# A nanobody against the C-terminal tail of Immunity protein 51

An aspartate ends the target chain, closing a short loop that also carries a leucine, a tryptophan and a second aspartate. This acidic, partly hydrophobic tail belongs to Immunity protein 51 of a polymorphic toxin system from Stackebrandtia, and the binder modelled against it is a nanobody.

Target sequence: MTDTSQNKGFTHVKMVTGGHGSSIILSAGGPADAHLAGVFAEFGLEGSGYDWQSAVAGRLALDGTGVPDGVAFDSEAGMFCAYGSDTSGLLRIGAVVEGRLADAESLRAALTEVREKDLWAD

Starting nanobody: QVQLVESGGGLVQTGGSLRLSCAASGRTDSLKAIGWFRQAPGKEREFVSSIRLRRGSTFYANSVKGRFTISRDNAKNTVYLQMNSLKAEDTAVYYCAALEKGRYTDRDPGEYAYWGQGTQVTVSS

Modelled complex:
Amino acid sequence: MTDTSQNKGFTHVKMVTGGHGSSIILSAGGPADAHLAGVFAEFGLEGSGYDWQSAVAGRLALDGTGVPDGVAFDSEAGMFCAYGSDTSGLLRIGAVVEGRLADAESLRAALTEVREKDLWAD
Amino acid sequence: QVQLVESGGGLVQTGGSLRLSCAASGRTDSLKAIGWFRQAPGKEREFVSSIRLRRGSTFYANSVKGRFTISRDNAKNTVYLQMNSLKAEDTAVYYCAALEKGRYTDRDPGEYAYWGQGTQVTVSS
Repeated sequence: MTDTSQNKGFTHVKMVTGGHGSSIILSAGGPADAHLAGVFAEFGLEGSGYDWQSAVAGRLALDGTGVPDGVAFDSEAGMFCAYGSDTSGLLRIGAVVEGRLADAESLRAALTEVREKDLWAD
Repeated sequence: QVQLVESGGGLVQTGGSLRLSCAASGRTDSLKAIGWFRQAPGKEREFVSSIRLRRGSTFYANSVKGRFTISRDNAKNTVYLQMNSLKAEDTAVYYCAALEKGRYTDRDPGEYAYWGQGTQVTVSS
């Protein structure tokens, strides 16, 4: 799939649909997030998939929400991953990731909330 | 893929102390936290304490704060629960459990993927 994110408004995040649900994926530490390495470093972070998962949790907390009920995480050091059957919840997660990719100050705010509320993925 | 083995339980009088140990083996690099839970007969398993392995943060149930201390020895892959000023209400089977990376709720036993067999702690007057 050459450009699966265009149907969902995503530039870098990929949405993959299988027989039993969908996944939202971002490769961590590559070209898409290289410009944010300094922001992660401010918090002592490498910008891993777990760090992206933490940032998502922080932004959801700032929004006054939590992880959508039908969404779970399967992140690893090189990849952020959210998955599940709640397609609209996954689309919101994808938008949260894209928003932090596009706005370093917004990522910093999310990570500040993570530090404040101890929302670390690892 | 992760095995947990508790030790250190036993019989102790009120006001006494015990130290529990939890030895972890296997794919421990996938773990976020080691926690202690306890279960008295006829009651649900309840959270006692946890320690986050990467960041060292510690968490305690209100009923044990100030009396119990969780710590770890990274070289031996072992987590300890020092239990001081023990009370009759602390009598229970104590379980060590492991929380995988990506999980958030240290206090929820349903979030823990790996469990030890348990060790009995009995506090008598």

All structures are computed, and each substitution's effect is judged from how a structure predictor rates the interface, with nothing measured. Residues are numbered sequentially along each chain, without an antibody numbering scheme.

In the starting model, Lys32 of the binder's CDR1 hydrogen-bonds to the backbone of target Trp120. Arginines in CDR2 pair with target Asp118 and Asp122, while CDR3 lies against the tail and the target's helical residues Tyr50 and Gln53. Each variant is made from the best design so far, called the working design, and compared with it. All substitutions are in the binder.

## The basic residues of CDR2 and CDR3

Arginine 55 to valine in CDR2, together with arginine 103 to isoleucine in CDR3, underperforms in silico. Arg55 rests on target Trp120 and forms a salt bridge with target Asp122, whereas Arg103 only grazes target Ala121. The variant has no reliable placement on the target. Losing positive charge beside an acidic tail is a plausible cause, but the two substitutions cannot be separated.

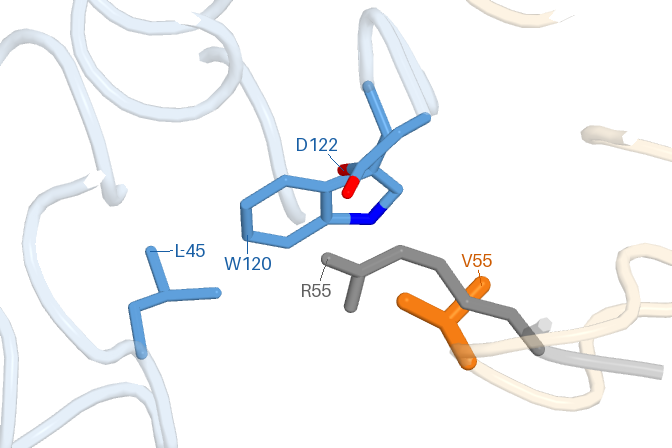
Arginine 55 to valine, with the old side chain in gray, the new one in orange, and target Leu45, Trp120 and Asp122 in blue. In every panel, a dashed line is a polar contact in that particular model; the text follows the consensus of the predictions, so the two can differ.

Arginine 52 to serine with arginine 103 to asparagine is predicted to be deleterious. Arg52, in CDR2, makes a salt bridge to target Asp118, and serine has neither the charge nor the reach to replace it. That loss may explain why the modelled complex becomes uncertain, although Asn103 could contribute.

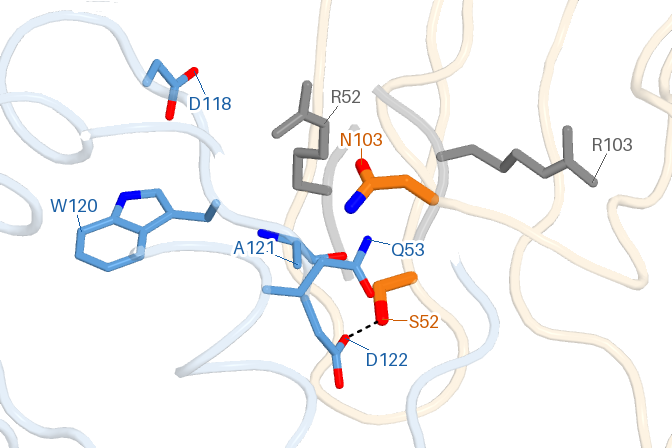
Arginine 52 to serine and arginine 103 to asparagine, with target Gln53, Asp118, Trp120, Ala121 and Asp122.

With lysine 101 to isoleucine alone, predicted affinity decreases. Lys101 of CDR3 lies against target Tyr50 and Asp122, and the isoleucine variant finds no convincing binding mode. A long, flexible, positive side chain probably suits this aromatic and acidic spot better than a branched hydrocarbon does.

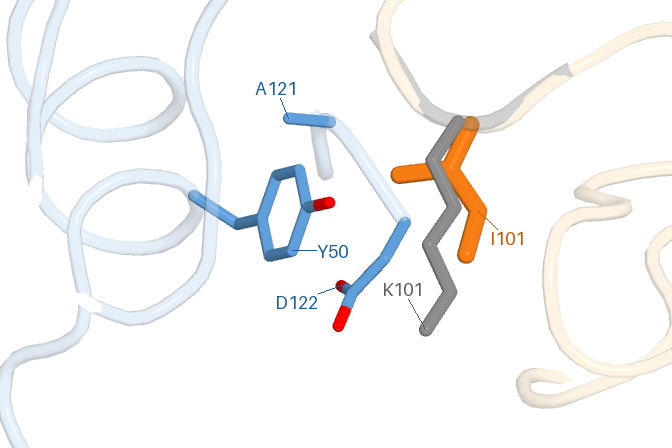
Lysine 101 to isoleucine beside target Tyr50, Ala121 and Asp122.

## Where the loops meet the tail and helix

Arginine 52 to isoleucine, combined with tyrosine 104 to tryptophan, is inferior by the score. Isoleucine cannot keep the salt bridge to target Asp118, and tryptophan enlarges the CDR3 ring that sits on target Leu119, Trp120 and Ala121. The new contacts are too uncertain to read, so neither substitution can be singled out.

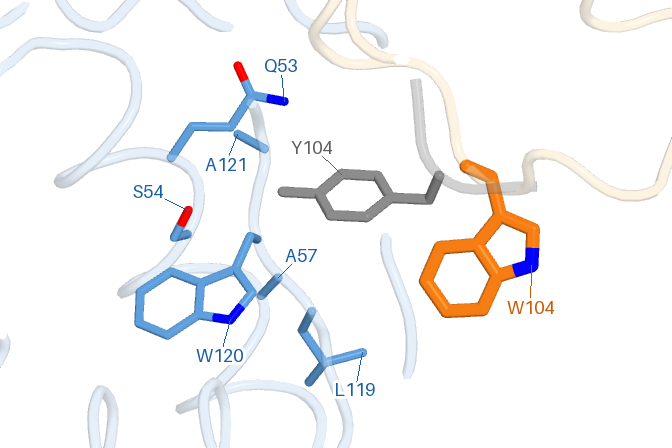
Tyrosine 104 to tryptophan, laid onto the earlier design's pose, near target Gln53, Ala57, Leu119 and Trp120.

Phenylalanine 59 to tyrosine with glycine 102 to tyrosine underperforms the working design in silico. Phe59 of CDR2 only brushes target Asp118, but Gly102 of CDR3 uses its backbone to hydrogen-bond with target Gln53 and with the backbone of target Ala121. The variant is not placed with confidence. Such a close main-chain approach may leave no room for a ring at position 102.

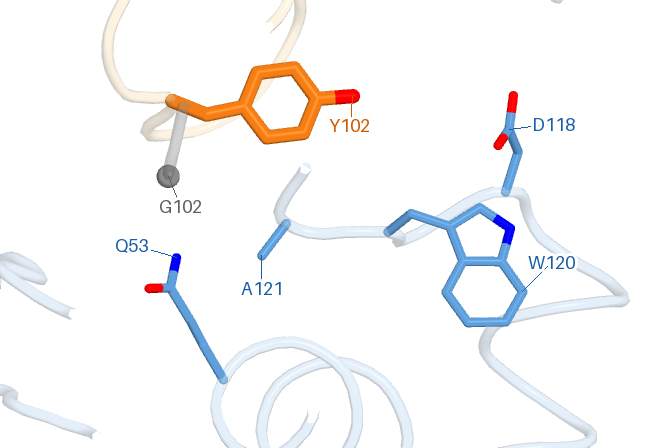
Glycine 102 to tyrosine, overlaid on the earlier pose, with target Gln53, Asp118, Trp120 and Ala121.

Predicted affinity decreases with glycine 102 to alanine plus tyrosine 104 to tryptophan. Both the glycine's backbone hydrogen bonds and the tyrosine's packing on the tail are at stake, and no dependable pose emerges. Even a methyl group might crowd position 102, though this pair does not isolate it.

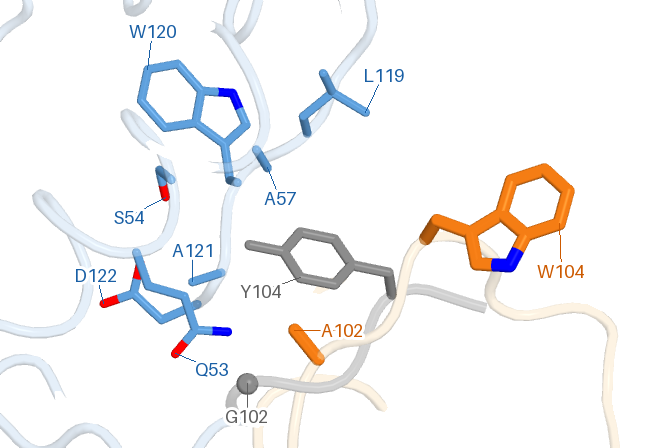
Glycine 102 to alanine and tyrosine 104 to tryptophan on the earlier pose, with target Gln53, Ala57 and Leu119 through Asp122.

Arginine 52 to proline with arginine 54 to lysine is predicted to be deleterious. These CDR2 arginines pair with target Asp118 and Asp122, respectively. Proline removes a charge and constrains the backbone, while lysine keeps its charge on a shorter side chain. Either change could account for the variant's ill-defined position on the target.

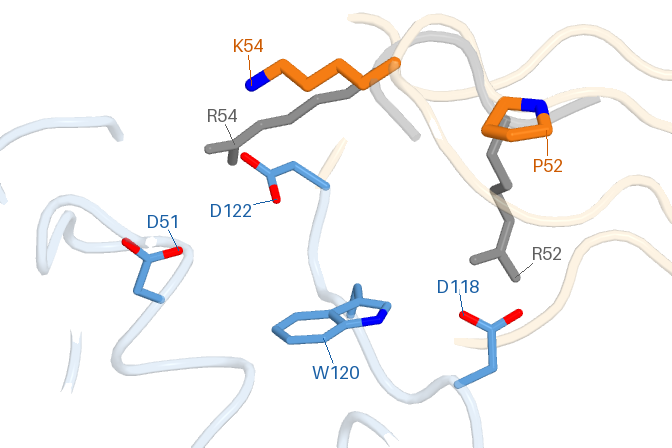
Arginine 52 to proline and arginine 54 to lysine on the earlier pose, with target Asp51, Asp118, Trp120 and Asp122.

Glycine 102 to serine, made alone, is inferior by the score. The model no longer settles on a complex, so the hydrogen bonds to target Gln53 and Ala121 cannot be traced. Since even a small side chain is disfavored, the position probably needs glycine's compactness or its unusual backbone angles. That reading also fits the alanine and tyrosine variants.

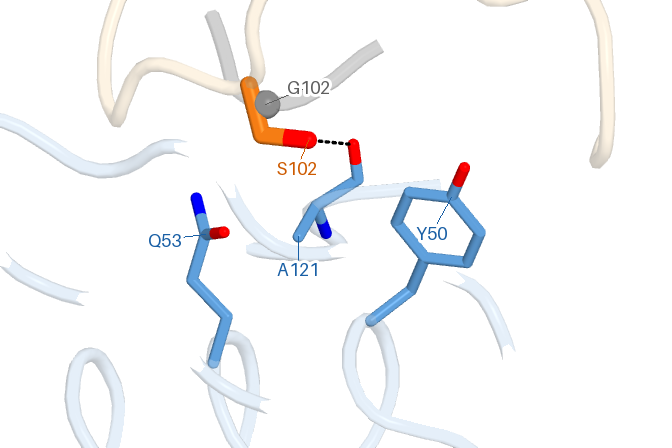
Glycine 102 to serine near target Tyr50, Gln53 and Ala121.

Lysine 101 to arginine with arginine 103 to lysine outperforms the starting nanobody in silico and becomes the working design. Arg101 keeps the packing against target Tyr50 and Asp122 and adds a salt bridge to Asp122, while binder Arg55 loses its own bridge to that residue. Lys103 grazes target Ala121 just as the arginine does. The contacts point to position 101, whose flat guanidinium group is well shaped to pair with a carboxylate, but this variant alone cannot assign the credit.

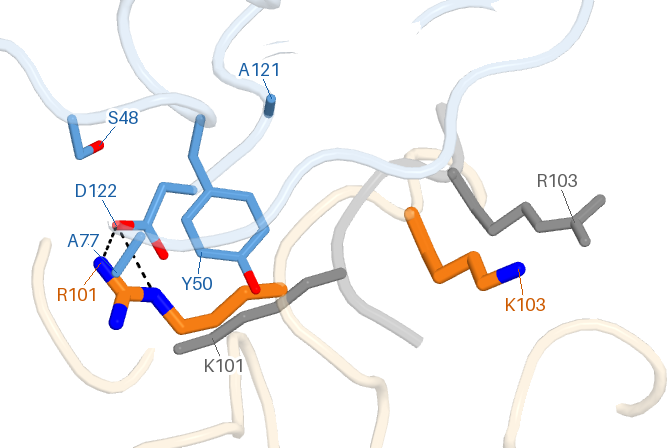
Lysine 101 to arginine and arginine 103 to lysine, with target Tyr50, Ala121 and Asp122 among the residues drawn.

With arginine 54 to isoleucine and tyrosine 104 to aspartate, predicted affinity decreases sharply. In the working design, Arg54 bridges to target Asp122, and Tyr104 hydrogen-bonds to target Gln53 while resting on Trp120 and Ala121. The variant has no credible pose. It removes a positive charge and an aromatic surface and adds an acid near an acidic tail, any of which could be costly.

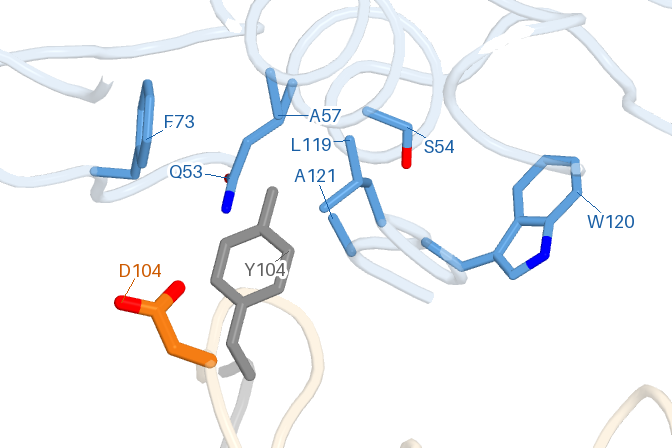
Tyrosine 104 to aspartate on the earlier pose, near target Gln53, Phe73, Leu119, Trp120 and Ala121.

Arginine 55 to asparagine with tyrosine 104 to asparagine is far inferior by the score. Arg55 at this stage lies on target Trp120 and hydrogen-bonds to the backbone of Asp122, and Tyr104 also touches Trp120. The variant cannot be positioned reliably. Short polar amides seem poor replacements for the large side chains around that tryptophan, though their separate effects are unknown.

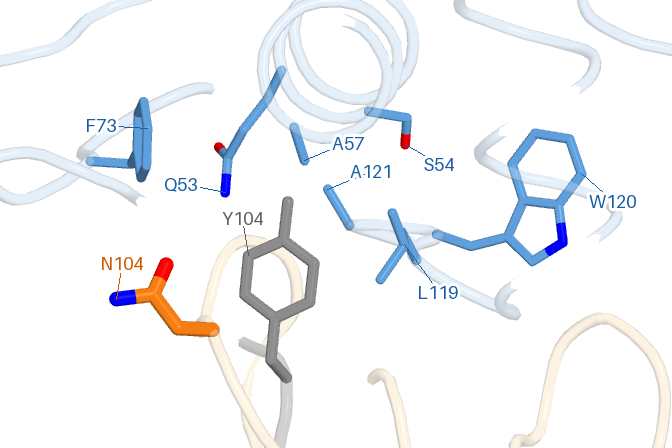
Tyrosine 104 to asparagine with target Gln53, Ala57, Phe73 and Leu119 through Ala121.

## The flanks of CDR3

Glutamate 100 to arginine with proline 109 to glycine is predicted to be beneficial, and both are carried forward. Neither position holds a stable contact with the target before or after, so the contacts do not explain the gain. A more positive loop near an acidic target is one possibility, and a freer backbone is another.

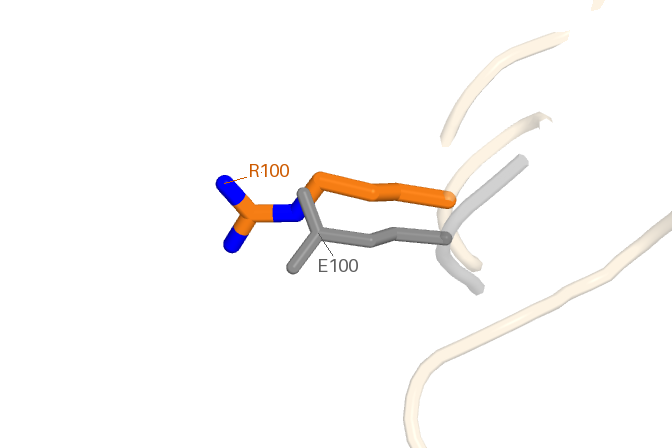
Glutamate 100 to arginine, with no target residue close enough to be drawn.

Threonine 105 to glycine is superior by the score and joins the working design. Neither residue makes lasting contact with the target, but the neighboring binder Tyr104 trades its hydrogen bond to target Gln53 for one to the backbone of target Leu119. Glycine may let the loop seat that ring differently.

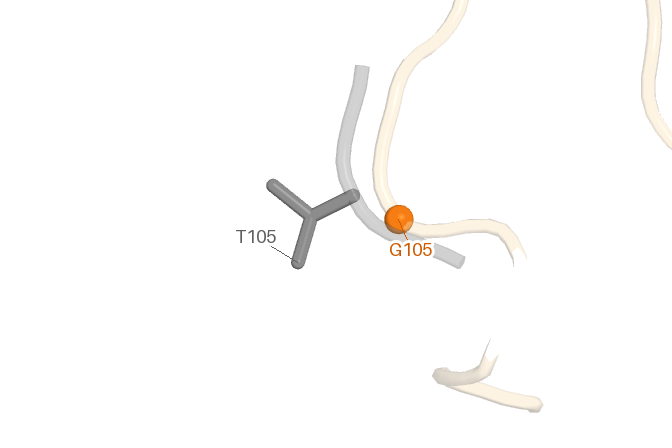
Threonine 105 to glycine, with no target residue in drawing range.

## Around target Trp120 and Asp122

Predicted affinity increases with tyrosine 104 to tryptophan on its own, and the substitution is kept. The tyrosine packs only against the tail, at target Leu119, Trp120 and Ala121. Trp104 still lies on Leu119 and Ala121, but also reaches the target's helical Gln53 and Ala57 and the strand residue Phe73. It keeps the hydrogen bond to the Leu119 backbone and gains one to the Trp120 backbone. The larger ring appears to span from the tail to the folded body of the target.

The same substitution appears in two earlier variants that underperform, paired with changes at binder Arg52 or Gly102. Those partners may mask its benefit, or tryptophan may need the since-altered CDR3.

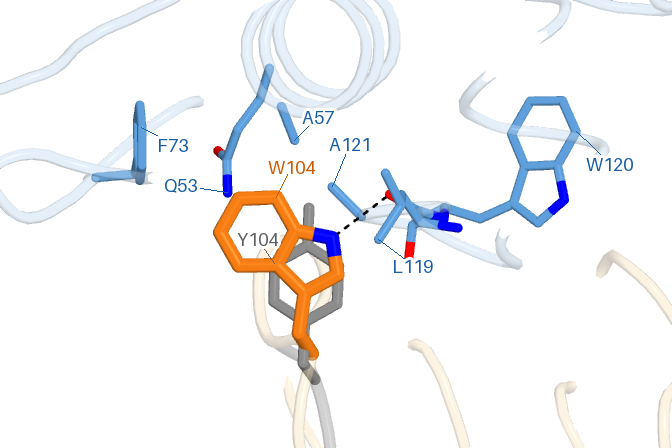
Tyrosine 104 to tryptophan among target Gln53, Ala57, Phe73, Leu119, Trp120 and Ala121.

Arginine 55 to methionine is predicted to be neutral, and the working design retains arginine. Arg55 now touches target Trp120 and Asp122 without a salt bridge, and methionine preserves only the Trp120 contact. In this background, length seems to matter more than charge. That is compatible with the results for the shorter valine and asparagine, although each of those comes with a second substitution.

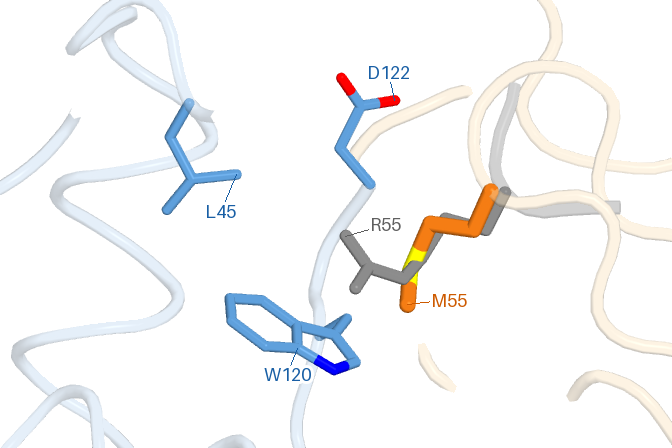
Arginine 55 to methionine beside target Leu45, Trp120 and Asp122.

Arginine 101 to lysine underperforms by a wide margin in silico. Lysine still lies against target Tyr50 and Asp122 but makes no salt bridge. Binder Arg55 switches from packing against Asp122 to bridging with it, apparently without compensating, and binder Trp104 loses its packing on target Leu119. This reversion isolates position 101 and suggests that arginine's reach and geometry matter beyond its charge.

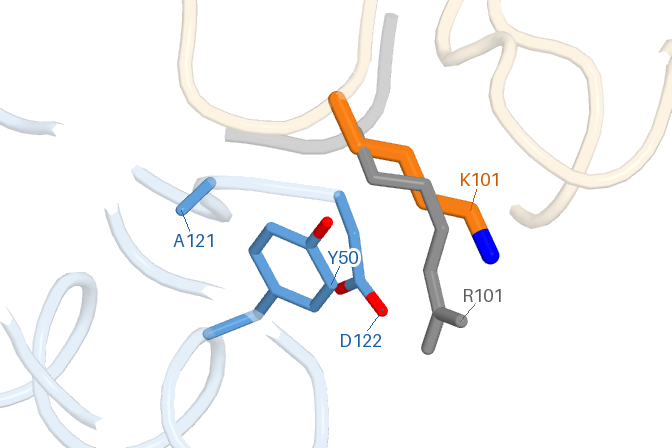
Arginine 101 to lysine with target Tyr50, Ala121 and Asp122.

Arginine 101 to tryptophan with glycine 102 to leucine is predicted to be strongly deleterious. Tryptophan cannot form the salt bridge to target Asp122, and leucine adds bulk where the binder's backbone meets target Gln53 and Ala121. No trustworthy complex results. The loss agrees with the single substitutions at both positions, but cannot be divided between them.

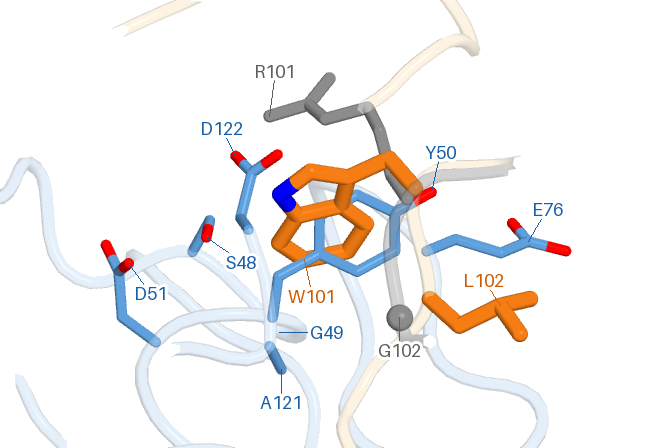
Arginine 101 to tryptophan and glycine 102 to leucine on the earlier pose, near target Tyr50, Asp51, Ala121 and Asp122.

## The whole interface

The best design carries glutamate 100 to arginine, lysine 101 to arginine, arginine 103 to lysine, tyrosine 104 to tryptophan, threonine 105 to glycine and proline 109 to glycine, all in CDR3. It is far superior to the start by the score, and its interface is predicted with confidence.

Final nanobody: QVQLVESGGGLVQTGGSLRLSCAASGRTDSLKAIGWFRQAPGKEREFVSSIRLRRGSTFYANSVKGRFTISRDNAKNTVYLQMNSLKAEDTAVYYCAALRRGKWGDRDGGEYAYWGQGTQVTVSS

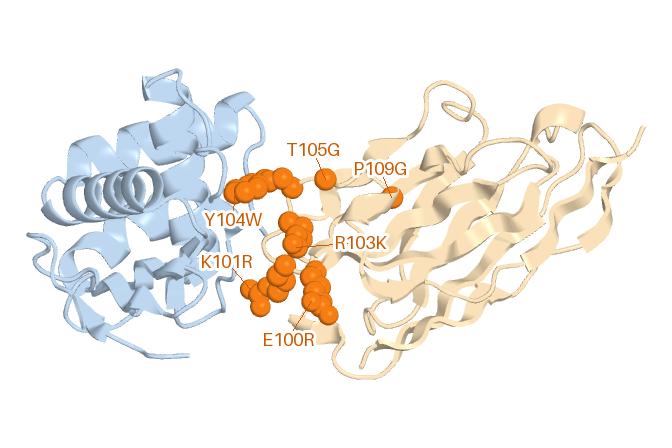
The final complex, with the target in pale blue, the binder in pale orange, and side chains that differ from the start as orange spheres.

The predictions favor a binder that holds the target's tail through CDR3 positions 101, 102 and 104. Position 101 does best with arginine, which lies on target Tyr50 and pairs with Asp122. Position 102 calls for glycine, whose backbone bonds to target Gln53 and Ala121. Position 104 suits a large aromatic residue, and in the final loop tryptophan reaches from the tail to target Ala57 and Phe73. Away from the contact surface, glycine at 105 is favored, as is Arg100 paired with Gly109.

Around this core, binder Arg52 and Arg54 pair with target Asp118 and Asp122 and look worth keeping, although neither is changed alone. Binder Lys32 bonds to the tail's backbone and is untested, and position 55 accepts either arginine or methionine against target Trp120. The predictions argue against lysine or hydrophobic residues at 101 and against adding a side chain at 102. On the weaker evidence of paired substitutions, they also disfavor small polar or acidic residues at 104 and short side chains in place of the CDR2 arginines.